Side-chain changes in a nanobody directed at a nucleotidyl transferase domain

A phenylalanine projecting from a helix is the landmark of the site examined here, on a polymerase nucleotidyl transferase domain-containing protein from unclassified Deltaproteobacteria. The binder is a nanobody. All structures and outcomes below are predictions from modelling, and none has been checked by experiment.

Target sequence: MAPTKIRKIVEKFKVGLRKAGFPPVRVYLFGSHARNEARRDSDIDICLVSREFKRHKERYRSEAVYIAFRTDPSIQLVLADPEEFKSNRLSPLFSRIRKEAIAA

Starting nanobody sequence: QVQLQESGGGLVQAGGSLRLSCAASGSTSNIEVLGWYRQAPGKEREFVAGITTPDTTSYADSVKGRFTISRDNDTVYLQMNSLKPEDTAVYYCAAMAPEGEDPYRVRHYWGQGTQVTVSS

Structure prediction before any mutation:
């Protein structure tokens, strides 16, 4: 469960994505904030999942990274299409995200 | 990975100008965004300006029209004109780039900061 401050940062990021014309994405908070174990200087780990990342991943990654950069200095991003998100072989990261992520 | 080194800070009178530089080194080919944050005493770090490849720029509302970000290869510059006492802060160069060999995770990298002091 994330503190109100973190939820506001995630909402600001989501507003930024919408203003930039981003396609619908699923947004997940994971990592120490999702586990309620965050320290004062912990990263805000956000995973974005969308079918649109399959064909235009570099463009959407660049746009999402830019929006994160201007939103909050603590944001760290993971981008995946649904198939990557469900895979256990591409990165050990995705199994961790699926276990602990909070829909945001 | 990515190392960032700022320079160009200092003391300047209100209305004056300074130019900050940030040299990026290490794994720079993967940098997605370069830019500047600042932190005034007692305040949280705030976005100032960013530049992407292929050179799209963005600015905080408080500095629009006064600050200009530009990039030459792996060096990013911040031209700061019409400086105000409110611009007094430590300015941090920042980048977003992939973490190590993981193509799915993108994070911030930071310089050590350079002090800008604007006297009235």

Both chains are numbered sequentially, without an antibody numbering scheme. The phenylalanine, target F69, shares a helical face with R61, V65 and Y66, next to a loop bearing P73 and a strand containing L77 and L79. The nanobody covers the helix with its CDR loops and framework, and lays CDR3 along the strand. Every change is to the nanobody, and each step is compared with the baseline, the best design so far.

Step 1, S58->A/Y104->N, leaves the modelled interface about level. In CDR2, A58 still rests on target Y66 but lacks the serine's hydrogen bond to target R70. In CDR3, N104 gives up the tyrosine's packing on target E84, L90 and S91, keeps F94, and adds hydrogen bonds to E84 and the L79 backbone. These gains and losses may cancel, and the starting design remains the baseline.

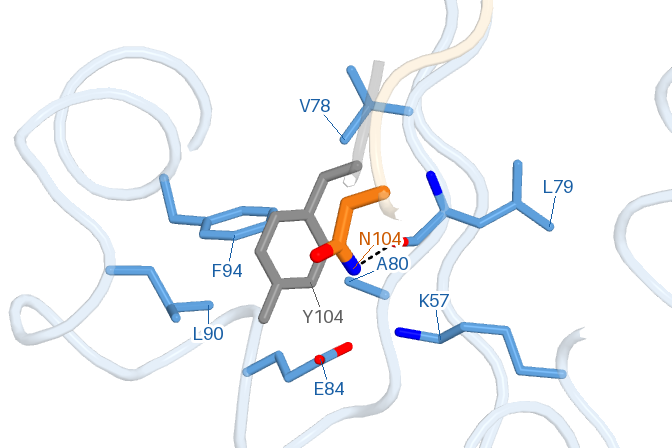
Y104->N near target L79, E84 and F94, with the old side chain gray, the new one orange and target residues blue. These views use one predicted model apiece and draw its polar contacts as dashes; the discussion ignores those that don't recur across predictions.

With E32->L/Y104->N in step 2, the modelled interface improves. CDR1 residue 32 trades a salt bridge to target R61 and a hydrogen bond to S62 for packing on R61, while staying against V65. Leucine plausibly suits the nonpolar patch formed by that valine and the arginine's stem. N104 again hydrogen-bonds to the target L79 backbone. Step 1 hints that the leucine matters more, but neither change is tested alone. Both enter the baseline.

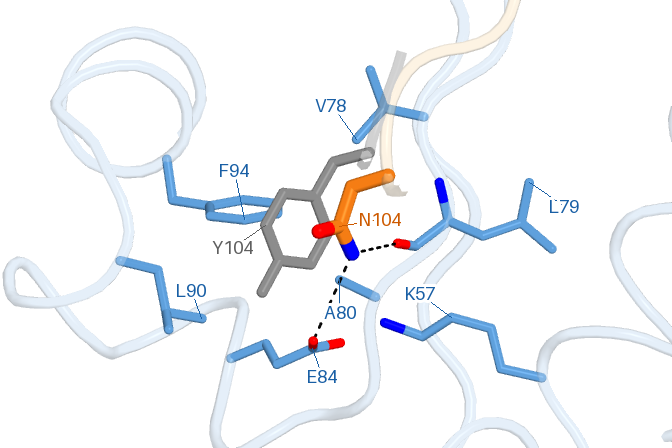
Y104->N beside target V78, L79, E84 and F94.

Step 3 introduces A94->S/P103->E in CDR3, with no appreciable effect. Serine packs on target F69 as alanine does. E103 gains a salt bridge to target R61 but also approaches the like-charged target E58, which may offset the attraction. The pair is dropped.

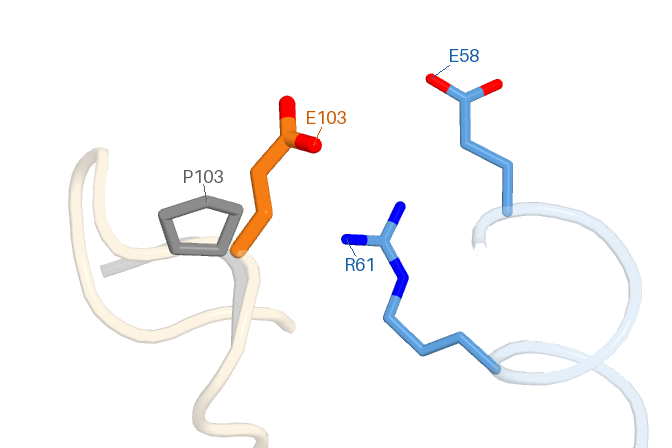
P103->E with target E58 and R61.

In step 4, S58->K/N104->I, the modelled interface deteriorates and the baseline stands. K58 packs on target Y66 much as serine does. I104 reaches more of the target's surface, at V78, S91 and L93, but loses both hydrogen bonds to L79, including the one between backbones. Extra packing apparently cannot replace that strand pairing, although the lysine may share responsibility.

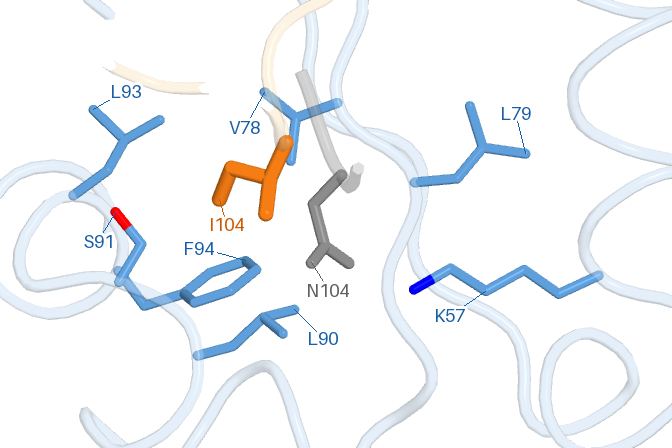
N104->I among target V78, L79, S91, L93 and F94.

A95->V/R105->W, in step 5, makes little difference. CDR3 residue 95 only grazes target F69 in either form. W105 exchanges a salt bridge with target D45 for packing on target L93 and R96, seemingly an even trade, and neither change is kept.

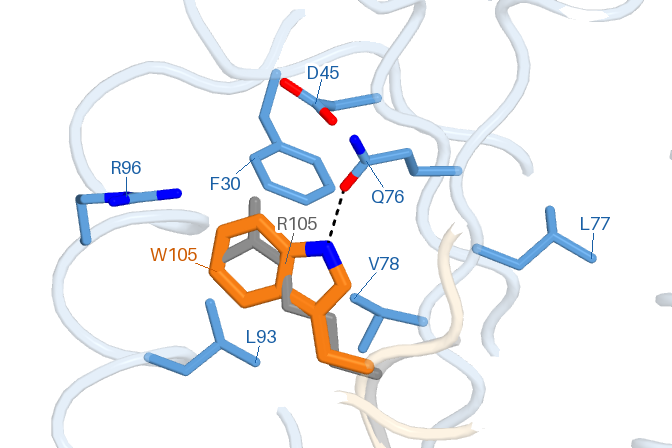
R105->W near target D45, V78, L93 and R96.

Step 6 brings V33->I/A94->M, and the modelled interface holds steady. I33 in CDR1 adds target Y66 to its contacts with V65 and F69, while M94 still packs on F69. Both positions appear to tolerate these larger aliphatic groups without benefit, so the baseline is retained.

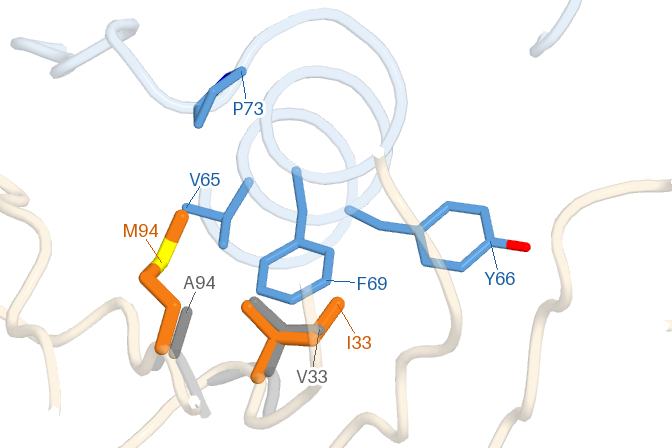
V33->I/A94->M against target V65, Y66, F69 and P73.

Under V33->W/S58->P in step 7, the modelled interface deteriorates sharply. The complex can no longer be placed reliably, so new contacts cannot be read. Tryptophan may be too large for the valine's place against target V65 and F69, or proline may distort CDR2 beside target Y66. Both are discarded.

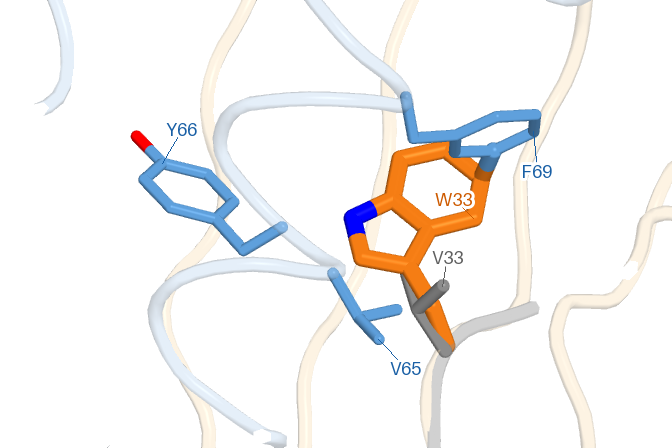
V33->W at the site of target V65, Y66 and F69.

Step 8, L34->T/H108->R, improves the modelled interface. CDR1 residue 34 remains at the margin of target F69. In CDR3, R108 loses the histidine's packing on F69 but keeps hydrogen bonds to the target backbone at P73 and I75 and adds one at D72. A long side chain with several donors suits a loop's exposed carbonyls, making arginine the likelier contributor, though it is not isolated. Both changes are carried forward.

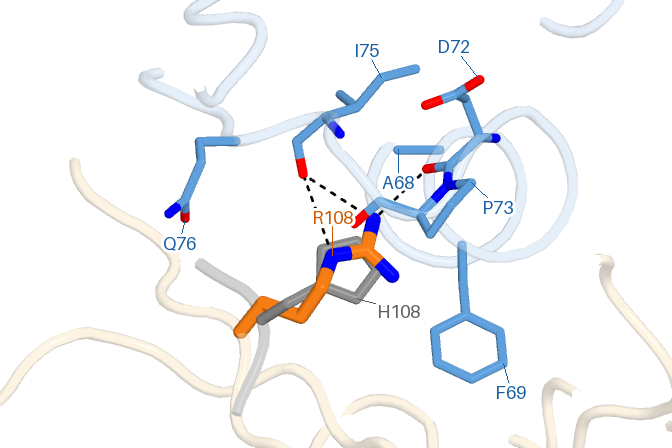
H108->R beside target F69, D72, P73 and I75.

In step 9, S58->T/Y59->Q in CDR2 is roughly neutral and is set aside. T58 keeps the packing on target Y66 and adds a hydrogen bond to it through its own backbone. Residue 59 has no persistent target contact before or after.

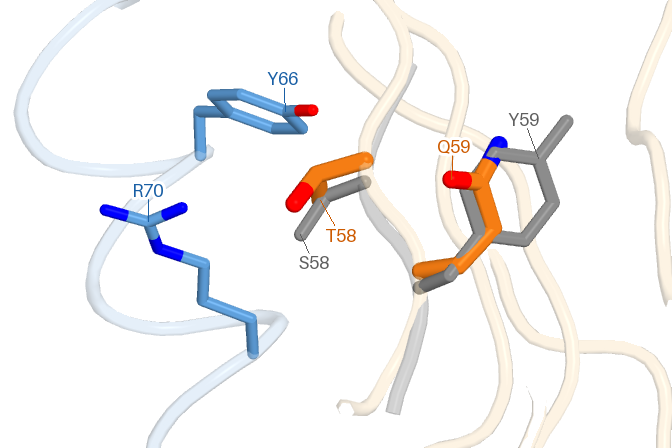
S58->T/Y59->Q with target Y66 and R70.

T57->I/A95->R, in step 10, leaves the modelled interface essentially unchanged. CDR2 residue 57 only brushes target Y66, and residue 95 likewise target F69, so their chemistry probably matters little here. The baseline stays.

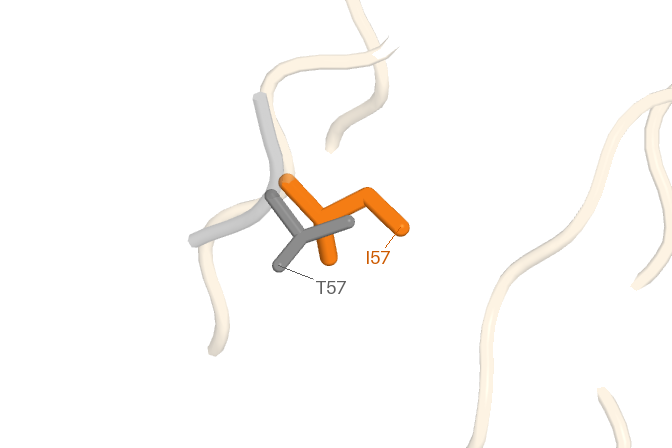
T57->I, with no target residue near enough to be drawn.

For T34->V/P98->E in step 11, the result matches the baseline, which is kept. Residue 34 stays peripheral, and E98 in CDR3 replaces proline's packing on target R61 with a salt bridge. As in step 3, pairing a charge with this arginine brings no net gain, perhaps because water competes for both groups.

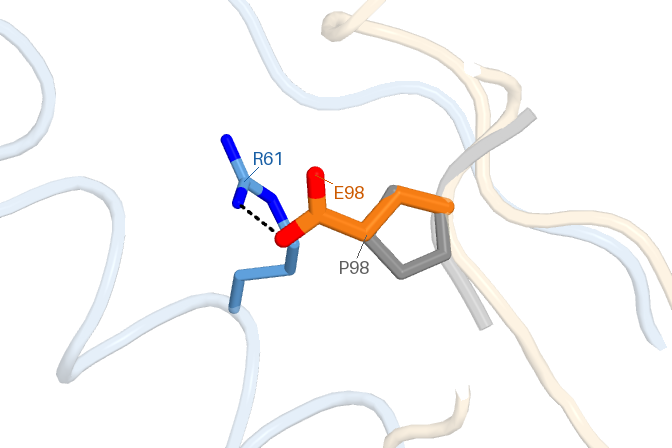
P98->E beside target R61.

The CDR3 pair P103->S/V106->P in step 12 makes the modelled interface deteriorate. S103 preserves its backbone hydrogen bond to target R61. P106 still packs on target R61 and V65, but the backbone hydrogen bond with target L77 disappears. Proline has no amide hydrogen to donate and fits poorly into paired strands, which is the likely cause. Neither change is adopted.

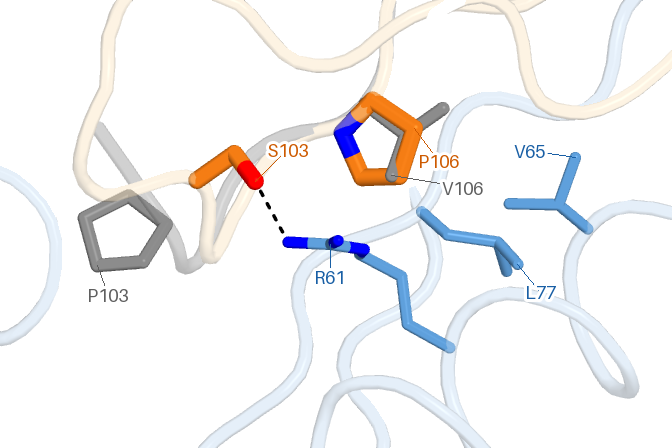
V106->P/P103->S near target R61, V65 and L77.

Step 13, T34->V/T57->F, has no clear effect and is not retained. Residue 34 remains marginal to target F69, and even an aromatic ring at 57 scarcely reaches target Y66.

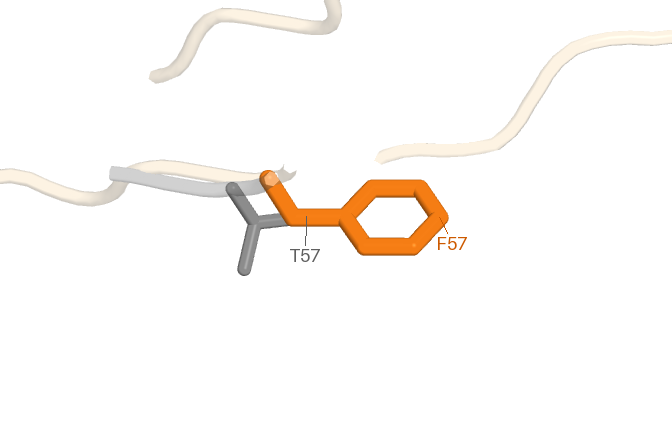
T57->F, with no target residue within drawing range.

After G50->L/S58->A in step 14, the modelled interface improves. G50 in CDR2 hardly meets target F69, whereas leucine packs on both F69 and Y66, probably filling space beside the two rings. A58 maintains the contact with Y66. The new packing points to the leucine, although the two changes are not separated. Both join the baseline.

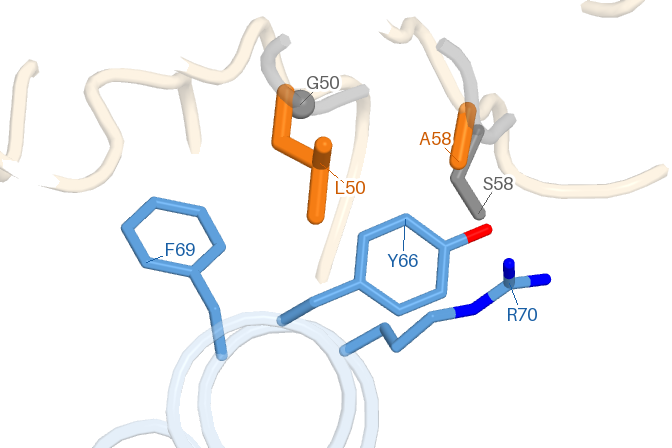
G50->L/S58->A against target Y66, F69 and R70.

Step 15 applies T34->Y/L50->F, and the modelled interface neither improves nor deteriorates appreciably. Y34 remains at the fringe of target F69. F50 extends the leucine's contacts to target R70, but nanobody A58 no longer packs on target Y66. Leucine seems to fill the space adequately, and the baseline is unchanged.

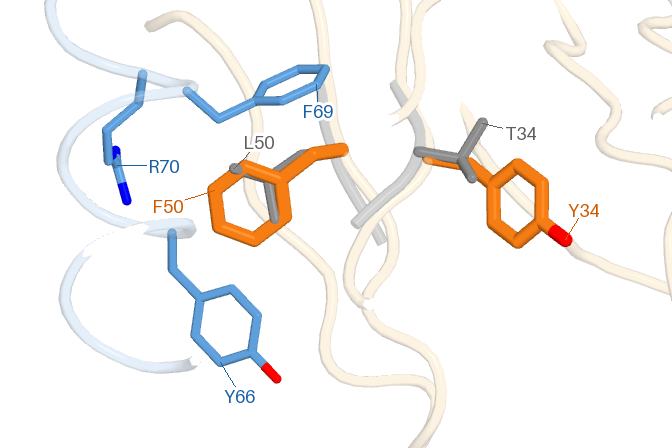
L50->F/T34->Y with target Y66, F69 and R70.

With A58->H/R105->I in step 16, the outcome is about even. H58 adds packing and a hydrogen bond to target R70, and I105 contacts target L93 as arginine does. The contacts do not explain why the added bond yields nothing. The pair is not taken forward.

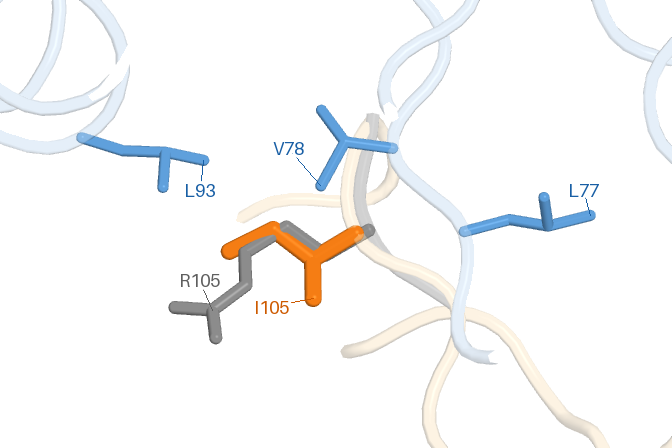
R105->I near target L77, V78 and L93.

In step 17, M96->I/N104->L, the modelled interface deteriorates severely and the baseline is kept. I96 in CDR3 retains packing on target V65 and F69, though its branched shape may fit less well. L104 still touches target F94 but loses every hydrogen bond to L79 and E84. The echo of step 4 suggests that aliphatic residues here unsettle the strand pairing, which both tyrosine and asparagine preserve.

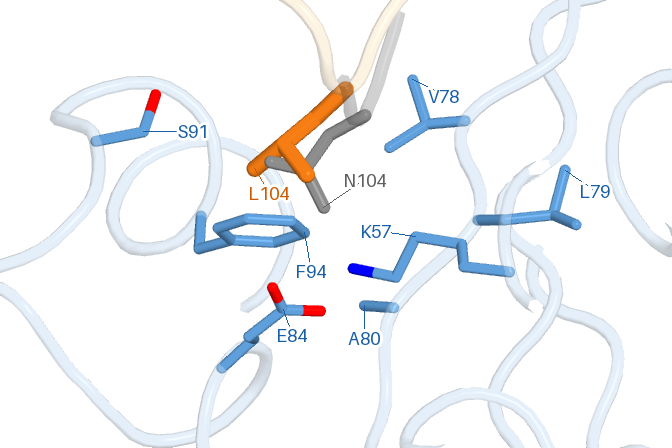
N104->L beside target L79, E84 and F94.

The best design is the baseline from step 14, carrying E32->L/L34->T/G50->L/S58->A/Y104->N/H108->R. Its modelled interface is greatly improved over the start and is predicted with confidence.

Final nanobody sequence: QVQLQESGGGLVQAGGSLRLSCAASGSTSNILVTGWYRQAPGKEREFVALITTPDTTAYADSVKGRFTISRDNDTVYLQMNSLKPEDTAVYYCAAMAPEGEDPNRVRRYWGQGTQVTVSS

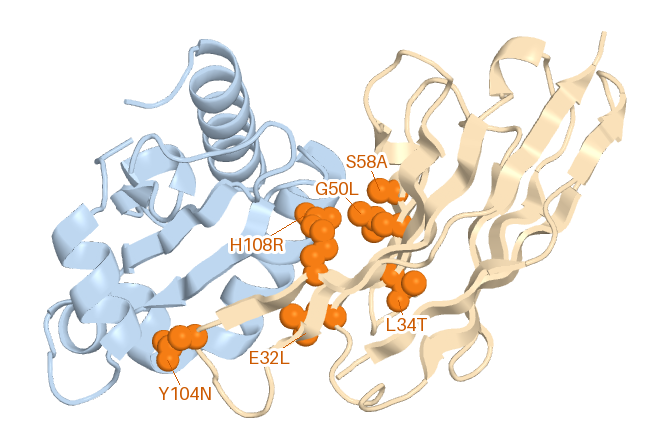
The final complex, with the target pale blue, the nanobody pale orange and side chains that differ from the start as orange spheres.

For this target, the predictions favor nonpolar cover over the helix at V65, Y66 and F69. The nanobody supplies it with leucines at 32 and 50, a modest aliphatic group at 33, M96, and framework Y37 and F47. They also favor backbone pairing with target L77 and L79, through V106 and a residue at 104 such as asparagine, and an arginine at 108 to hydrogen-bond with the target backbone from D72 to I75. Nanobody positions 34, 57, 95 and 105 appear permissive, and extra salt bridges to target R61 offer no predicted gain. Best avoided, though each is tested only alongside another change, are isoleucine or leucine at 104, proline at 106, and the combination of tryptophan at 33 with proline at 58.